# Fitting a minibinder to a polysaccharide deacetylase

A protein surface that mixes charged side chains, nonpolar patches and exposed backbone poses an awkward chemical problem. A binder has to cover the greasy parts while compensating polar groups for the water they lose. The site considered here, on the polysaccharide deacetylase of Lucifera butyrica, spreads such a mixture across helices and neighboring loops.

Target sequence: MAIAGTLTDDRVVALTFDYDQGEGAAPQILAILKEGNAKATFFMNGNSVRDNPELVHRMMAEGHEIGNQGYSQQDYRRLTAAQIEGEIRSCNTVFEKMTGLKSSLVRFPLGHFNRDSLEAVNKLGFTAIIWNIDSKDTTITSADRIVEQIAGHIKPGSIILLHCSDRIAGTVQALPAILKLIGDAGYQTVTVGQLLQQHSQKGVVRY

The starting minibinder had 70 residues and met the site with two helices: LSPPSTPEEKAAHAALIARLQVRLQELNRIPLTQPGGGTPAQRAEFARLRELHFKLVMDQEEQEARDRAQ

In silico complex, binder last:
């Protein structure tokens, strides 16, 4: 099954960032998160982990979680179960080499999956993570409009999709206001791992 | 800490990385199981060991790159 959020009365949310060529954006996002005492989860592919060891180190050192987005940008609807396994395990090999850790959290590249992709991931013992709040930062350029996508939908246990990419300027511009929105509503940010382990007592929102 | 060069130094270096990874894995579970992400001392130990692990891994990568170039 894929998890879109958790069922909880705890006022927590998980900020998640799909990383794609975000070498310039990531330091800015990390600085904003640090200033706001926020933690997040970054879904990265193996190529990005390999090519950005100092960034990966900083994310881990500043208390963020890194999730597995396969090795490369592949449409998982077109991969066999064996190819999906290879992508996920190759990413964890690189991640483990750089950090000493493995991730059990998988997010499909481009958000592209079907029933077979999901079954392959779950059969390997990984947890597939999607979202129940899409910021729409890939299509909306106005920071105020990005904030509105989140404000109208935020609730306990939400998983929020954002992007960490140099091609998406709106995210960095919106993030301070997103953190203010979360704080003003009485929420705390947690990693997806914390959300699942500590804030899923009533279950999970499945896809 | 210097990049290892002899087989014995490479083995000792890898063994140290492996020991750090075990401890880092233990410390990484603390935010998942303890409110507030653990004690200040636990967070400080994690930070120190993360820095040391990163240095050792990057030294190992540099040495491997030098070996391939020869």
């Amino acid at each position: 099954m894929a998890i879109a959020g958790t069922l909880t009365d705890d006022r927590v949310v998980a900020l998640t960032f799909d990383y794609d060529q975000g070498e310039g954006a990531a330091p800015q996002i990390l600085a904003i998160l640090k200033e706001g005492n926020a933690k997040a989860t970054f879904f990265m592919n193996g190529n990005s982990v390999r090519d950005n060891p100092e960034l990966v180190h900083r994310m881990m050192a500043e208390g963020h979680e890194i999730g597995n987005q396969g090795y490369s940008q592949q449409d998982y609807r077109r991969l066999t179960a064996a190819q999906i396994e290879g992508e996920i395990r190759s990413c964890n090999t690189v991640f483990e080499k750089m950090t000493g850790l493995k991730s059990s959290l998988v997010r499909f590249p481009l958000g592209h999956f079907n029933r077979d992709s999901l079954e392959a991931v779950n059969k390997l013992g990984f947890t597939a993570i999607i979202w129940n709040i899409d910021s729409k930062d890939t299509t909306i350029t106005s920071a105020d409009r990005i904030v509105e996508q989140i404000a109208g939908h935020i609730k306990p246990g939400s998983i929020i999709l954002l992007h960490c990419s140099d091609r998406i300027a709106g995210t960095v511009q919106a993030l301070p206001a997103i953190l203010k929105l979360i704080g003003d509503a009485g929420y705390q940010t947690v990693t997806v791992g914390q959300l699942l382990q500590q804030h899923s007592q009533k279950g999970v929102v499945r896809y | 800490l210097s990049p290892p060069s002899t087989p014995e130094e490479k083995a000792a270096h890898a063994a140290l990385i492996a020991r750090l990874q075990v401890r880092l894995q233990e410390l990484n579970r603390i935010p998942l199981t303890q409110p507030g992400g653990g004690t200040p001392a636990q967070r400080a130990e994690f930070a120190r060991l993360r820095e040391l692990h990163f240095k050792l891994v990057m030294d190992q990568e540099e040495q491997e790159a030098r070996d391939r170039a020869q």

Every structure below was computed, and anything described as an effect on binding is a prediction, not a measurement. At each step, a script made one or more replacements in the working design, meaning the best binder so far.

Step 1. Gln25→Met, in the binder's first helix, was strongly disfavored by the calculation. Glutamine had hydrogen-bonded to the backbone of Gly100 in a target loop, and with methionine the binder could no longer be placed reliably. Methionine has a similar reach but lacks the amide, which suggests that this spot needed a polar tip. Gln25 stayed.

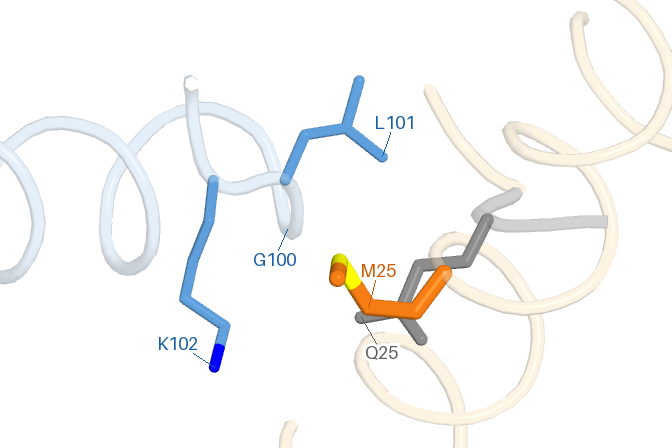
Gln25→Met, with the old side chain in gray, the new one in orange, and the target's Gly100, Leu101 and Lys102 in blue. These views use one predicted model apiece and draw its polar contacts as dashes; a bond that most other predictions lack is treated as absent in the text.

Step 2. Leu16→Glu scored level with the working design. Neither side chain made lasting contact with the target from this part of the first helix, consistent with the indifference to a new charge. The replacement was set aside.

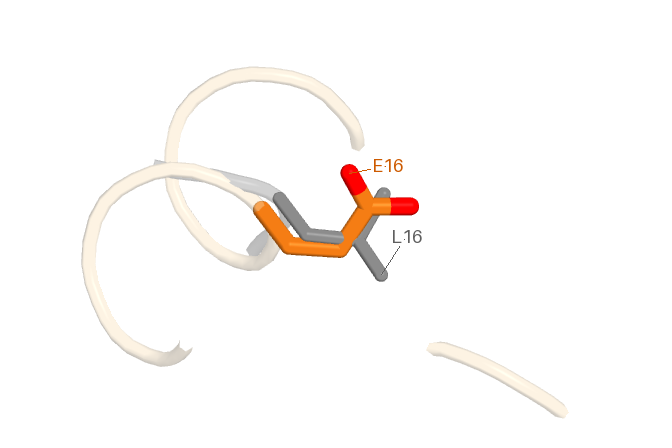
Leu16→Glu, with no target residue near enough to show.

Step 3. Val57→Phe, in the second helix, brought a predicted gain and was kept. Valine had rested against the target's Met98, while the larger ring reached Lys97 as well, probably making use of the nonpolar stretch of the lysine side chain. Nearby, the binder's His53 gained a hydrogen bond to the target's Met98 backbone and contact with Gly100. In exchange, binder Arg50 let go of target Thr99, and binder Glu61 left Met98.

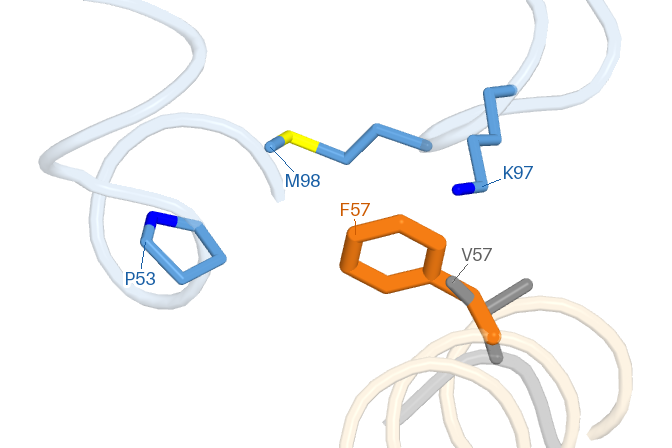
Val57→Phe beside the target's Pro53, Lys97 and Met98.

Step 4. Leu16→Glu/Asp59→Ala scored above the working design, and both replacements were carried forward. Neither position touched the target steadily before or after, so contacts do not explain the result. Alanine suits a helix better than aspartate does and may have steadied the second helix. Glu16 alone had made no difference earlier, but Ala59 was never tried separately.

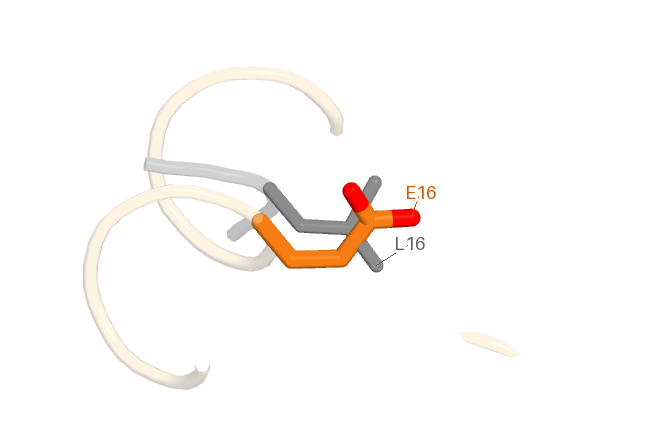
Leu16→Glu from the paired replacement, with no target residue within drawing range.

Step 5. Gln25→Asn/Phe57→Val produced a large predicted loss and was discarded. In the working design, Gln25 now hydrogen-bonded to the target's Glu96 as well as the Gly100 backbone. The shorter asparagine held only Glu96, and valine gave up the packing against target Lys97. The binder's Pro31 and Leu32 also lost contacts, though its Gln21 and Gln34 gained some. Both shortened side chains may have contributed.

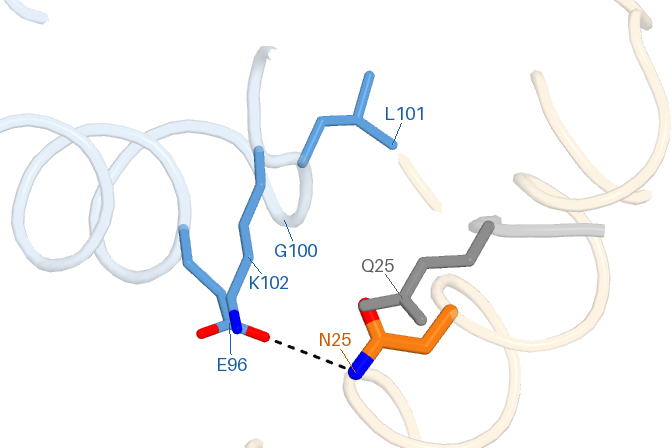
Gln25→Asn near the target's Glu96, Gly100, Leu101 and Lys102.

Step 6. With Gln25→Arg, the design was expected to be a weaker binder. Arginine preserved the bond to the target's Gly100 backbone and formed a salt bridge with Glu96. Farther along the helix, however, binder Pro31 lost its backbone hydrogen bond to target Gln198, and binder Leu32 came away from Gly193 and Gln194. Accommodating the longer side chain may have shifted the helix, and glutamine was retained.

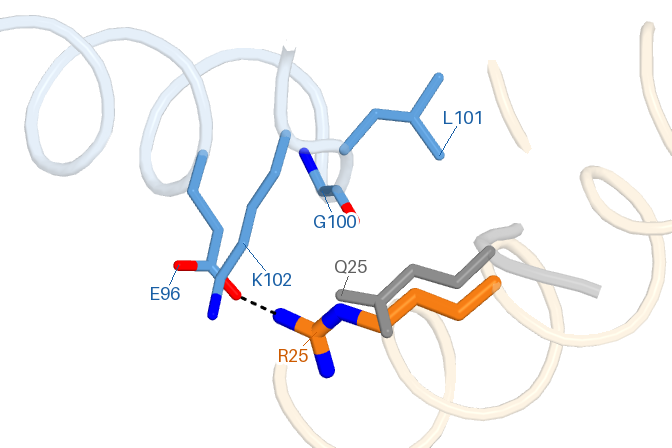
Gln25→Arg among the target's Glu96, Gly100, Leu101 and Lys102.

Step 7. Pro31→Glu, near the end of the first helix, was favored by the calculation and joined the working design. Proline's backbone bond to target Gln198 gave way to glancing contact with Gln194 and Gln198, and binder Leu32 lost its packing against Gln194 and Gln197. These thinner contacts do not account for the gain. One possibility is that removing proline, which has no backbone NH to donate, relaxed the end of the helix.

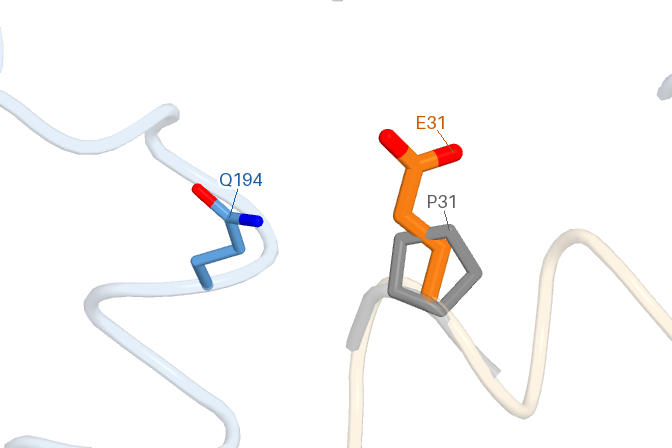
Pro31→Glu next to the target's Gln194.

Step 8. His53→Leu, in the second helix, was inferior by the score and was dropped. Histidine had hydrogen-bonded to the target's Met98 backbone while lying against Thr99 and Gly100. Leucine kept only the Thr99 contact. Exposed backbone apparently suited a ring that could both pack and hydrogen-bond better than it suited a plain hydrocarbon.

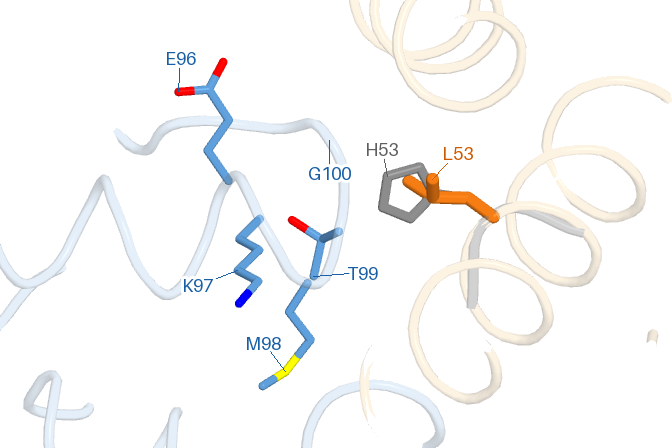
His53→Leu facing the target's stretch from Glu96 to Gly100.

Step 9. Pro35→Thr left the prediction essentially unchanged. Either residue merely grazed the target's Gln198 from the binder's loop, so there seemed to be little interaction to win or lose. Proline remained.

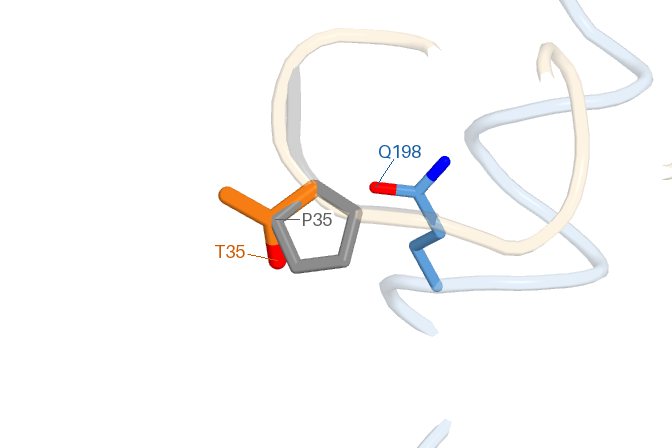
Pro35→Thr near the target's Gln198.

Step 10. Arg50→Trp, in the second helix, scored below the working design. Arginine had packed against the target's His57, Met60 and Ala61. Tryptophan held on to these, added hydrogen bonding to His57 and reached Thr99. Yet binder His53 lost its bond to the Met98 backbone and its Gly100 contact, and binder Thr33 left target Gln197. The rigid ring may have cost its neighbors more than it added, even with new contacts from the binder's Gln25 and Glu31. Arg50 stayed.

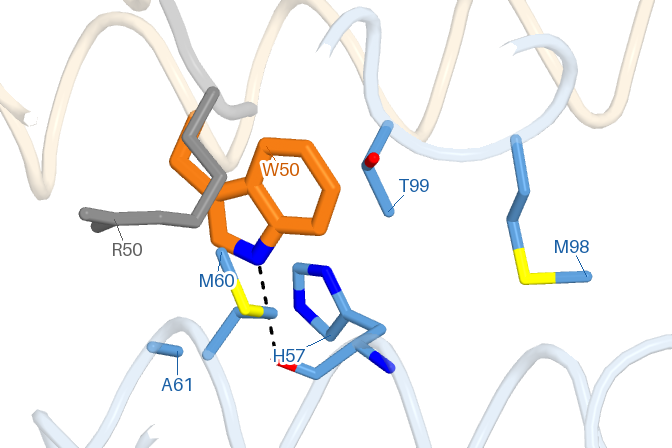
Arg50→Trp with the target's His57, Met60, Ala61, Met98 and Thr99.

Step 11. Gln34→Glu was neither favored nor disfavored, and was not adopted. This loop residue hydrogen-bonded to target Gln198 through its own backbone, a bond that survived the change from amide to acid.

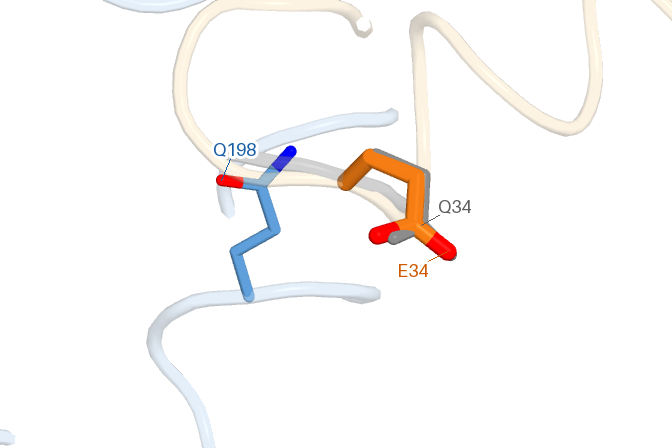
Gln34→Glu beside the target's Gln198.

Step 12. Phe54→Asp/Glu61→Ala was expected to give a much weaker binder and was rejected. In the second helix, Phe54 had covered the target's Pro53, Glu54 and His57, while Glu61 had formed a salt bridge with target Lys97. Afterward, no dependable bound arrangement emerged. Putting a small charged group where a ring had packed is a plausible cause, although this step did not separate the two replacements.

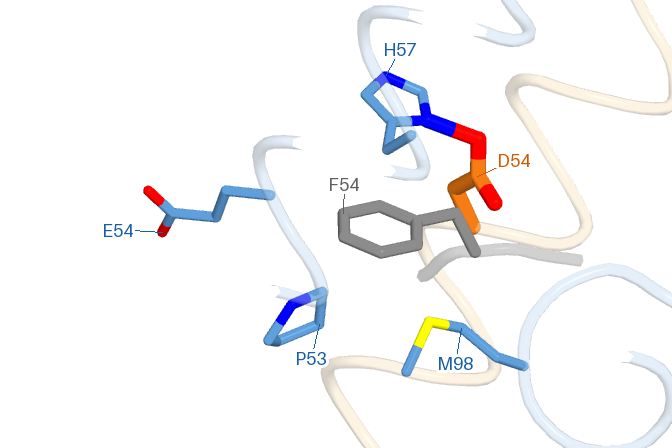
Phe54→Asp with the target's Pro53, Glu54, His57 and Met98.

Step 13. Glu31→Thr/Gln34→Lys scored about the same as the working design, which stood unchanged. Where glutamate had only brushed the target, Thr31 made a backbone hydrogen bond to Gln194, and Lys34 preserved the backbone bond to Gln198. Binder position 34 had now tolerated neutral, negative and positive side chains.

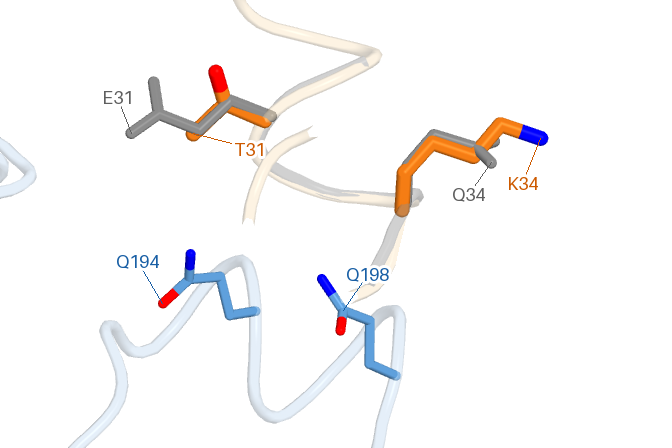
Glu31→Thr/Gln34→Lys near the target's Gln194 and Gln198.

Step 14. Phe54→Leu led to a predicted loss and was not kept. Leucine still touched the target's His57 but missed Pro53 and Glu54. Binder Arg50 also lost its packing with target His57 and Ala61, and binder Glu51 lost its hydrogen bond to His57. Being nonpolar was apparently not enough, and the broad ring may have helped seat its neighbors too.

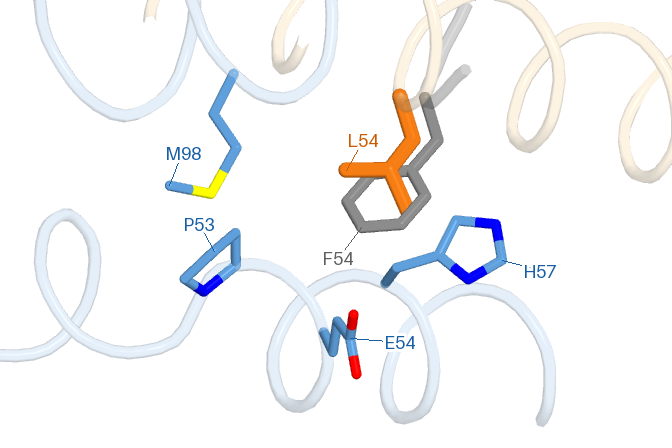
Phe54→Leu opposite the target's Pro53, Glu54, His57 and Met98.

Step 15. Glu61→Asp made no appreciable difference to the score. The shorter acid lost the salt bridge to target Lys97, suggesting that this pairing was worth little, perhaps because binder Glu64 also engaged that lysine. Glutamate was left in place.

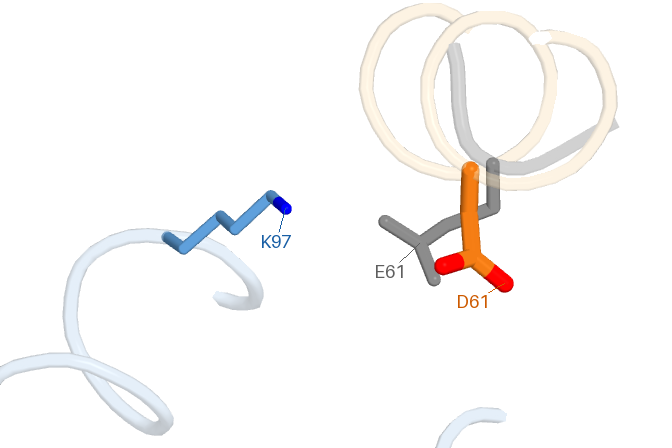
Glu61→Asp near the target's Lys97.

Step 16. Arg50→Tyr/Glu64→Asn scored far below the working design and was discarded. Tyrosine traded the target's Ala61 for Thr99 while keeping His57 and Met60. As with tryptophan, binder His53 lost its bond to the Met98 backbone and binder Thr33 left Gln197. Asparagine meanwhile reduced a salt bridge with target Lys97 to a faint touch. Either replacement could have hurt, and their shares are unknown.

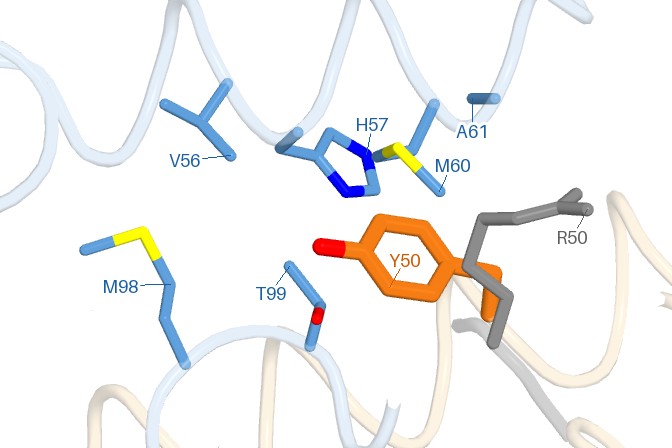
Arg50→Tyr among target residues including His57, Met60, Ala61 and Thr99.

Step 17. Asn28→Tyr, in the first helix, came out even in the calculation. Tyrosine maintained the packing against target Leu101 and added a hydrogen bond to Glu65 on a target strand, while the binder's Glu31 and Phe46 picked up contacts. These additions may only have repaid the cost of displacing water. Asn28 remained.

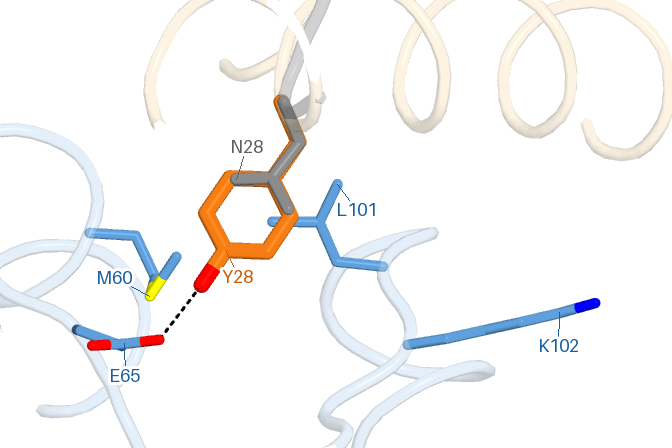
Asn28→Tyr with the target's Met60, Glu65, Leu101 and Lys102.

Step 18. Phe57→Tyr was predicted to bind about as well as the working design. Both rings lay against the target's Lys97 and Met98, and the added hydroxyl found no hydrogen-bond partner on the target. Phenylalanine was retained.

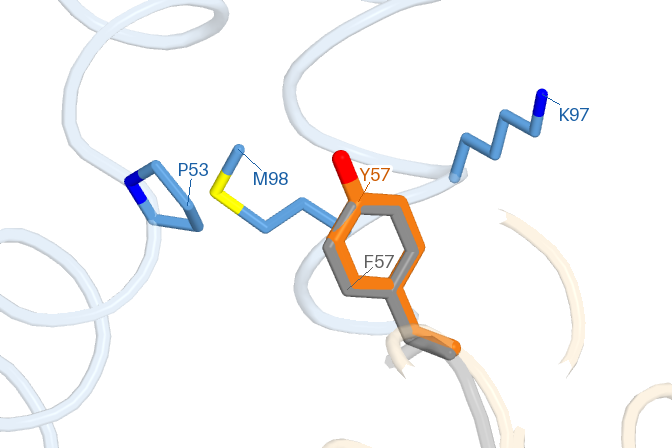
Phe57→Tyr beside the target's Pro53, Lys97 and Met98.

The best design overall emerged at step 7. It carried Leu16→Glu/Pro31→Glu/Val57→Phe/Asp59→Ala, scored far above the start and had a confidently predicted interface.

Final sequence: LSPPSTPEEKAAHAAEIARLQVRLQELNRIELTQPGGGTPAQRAEFARLRELHFKLFMAQEEQEARDRAQ

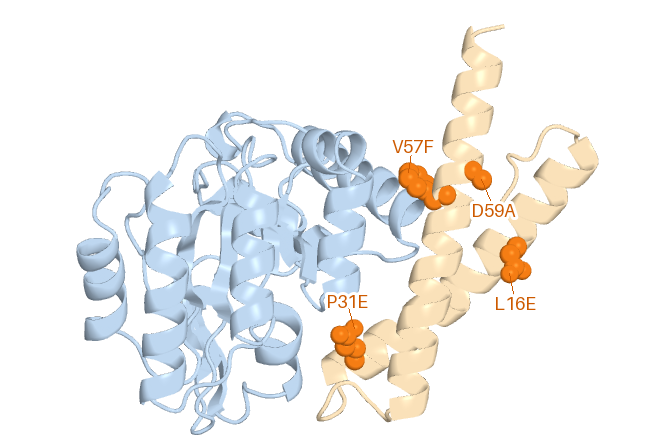
The final complex, with the target in pale blue, the binder in pale orange and the side chains changed from the start as orange spheres.

For this target, the predictions favored aromatic packing flanked by hydrogen bonds to exposed backbone. On the binder's second helix, that meant phenylalanine at 54, against the target's Pro53, Glu54 and His57, and phenylalanine or tyrosine at 57, against its Lys97 and Met98. The preferred polar partners were binder Gln25 for the Gly100 backbone and binder His53 for the Met98 backbone. Arginine did best of the residues tried at 50. The binder's Glu61 and Glu64 both paired with target Lys97, though the salt bridge from 61 appeared dispensable.

At the binder's margins, the calculation preferred glutamate to proline at 31 and favored Glu16 with Ala59, while positions 28, 34 and 35 tolerated what was tried. It argued against methionine or arginine at 25, leucine at 53, smaller side chains at 54 or 57, and a bulky ring at 50, whose extra contacts came with the loss of a neighbor's hydrogen bond.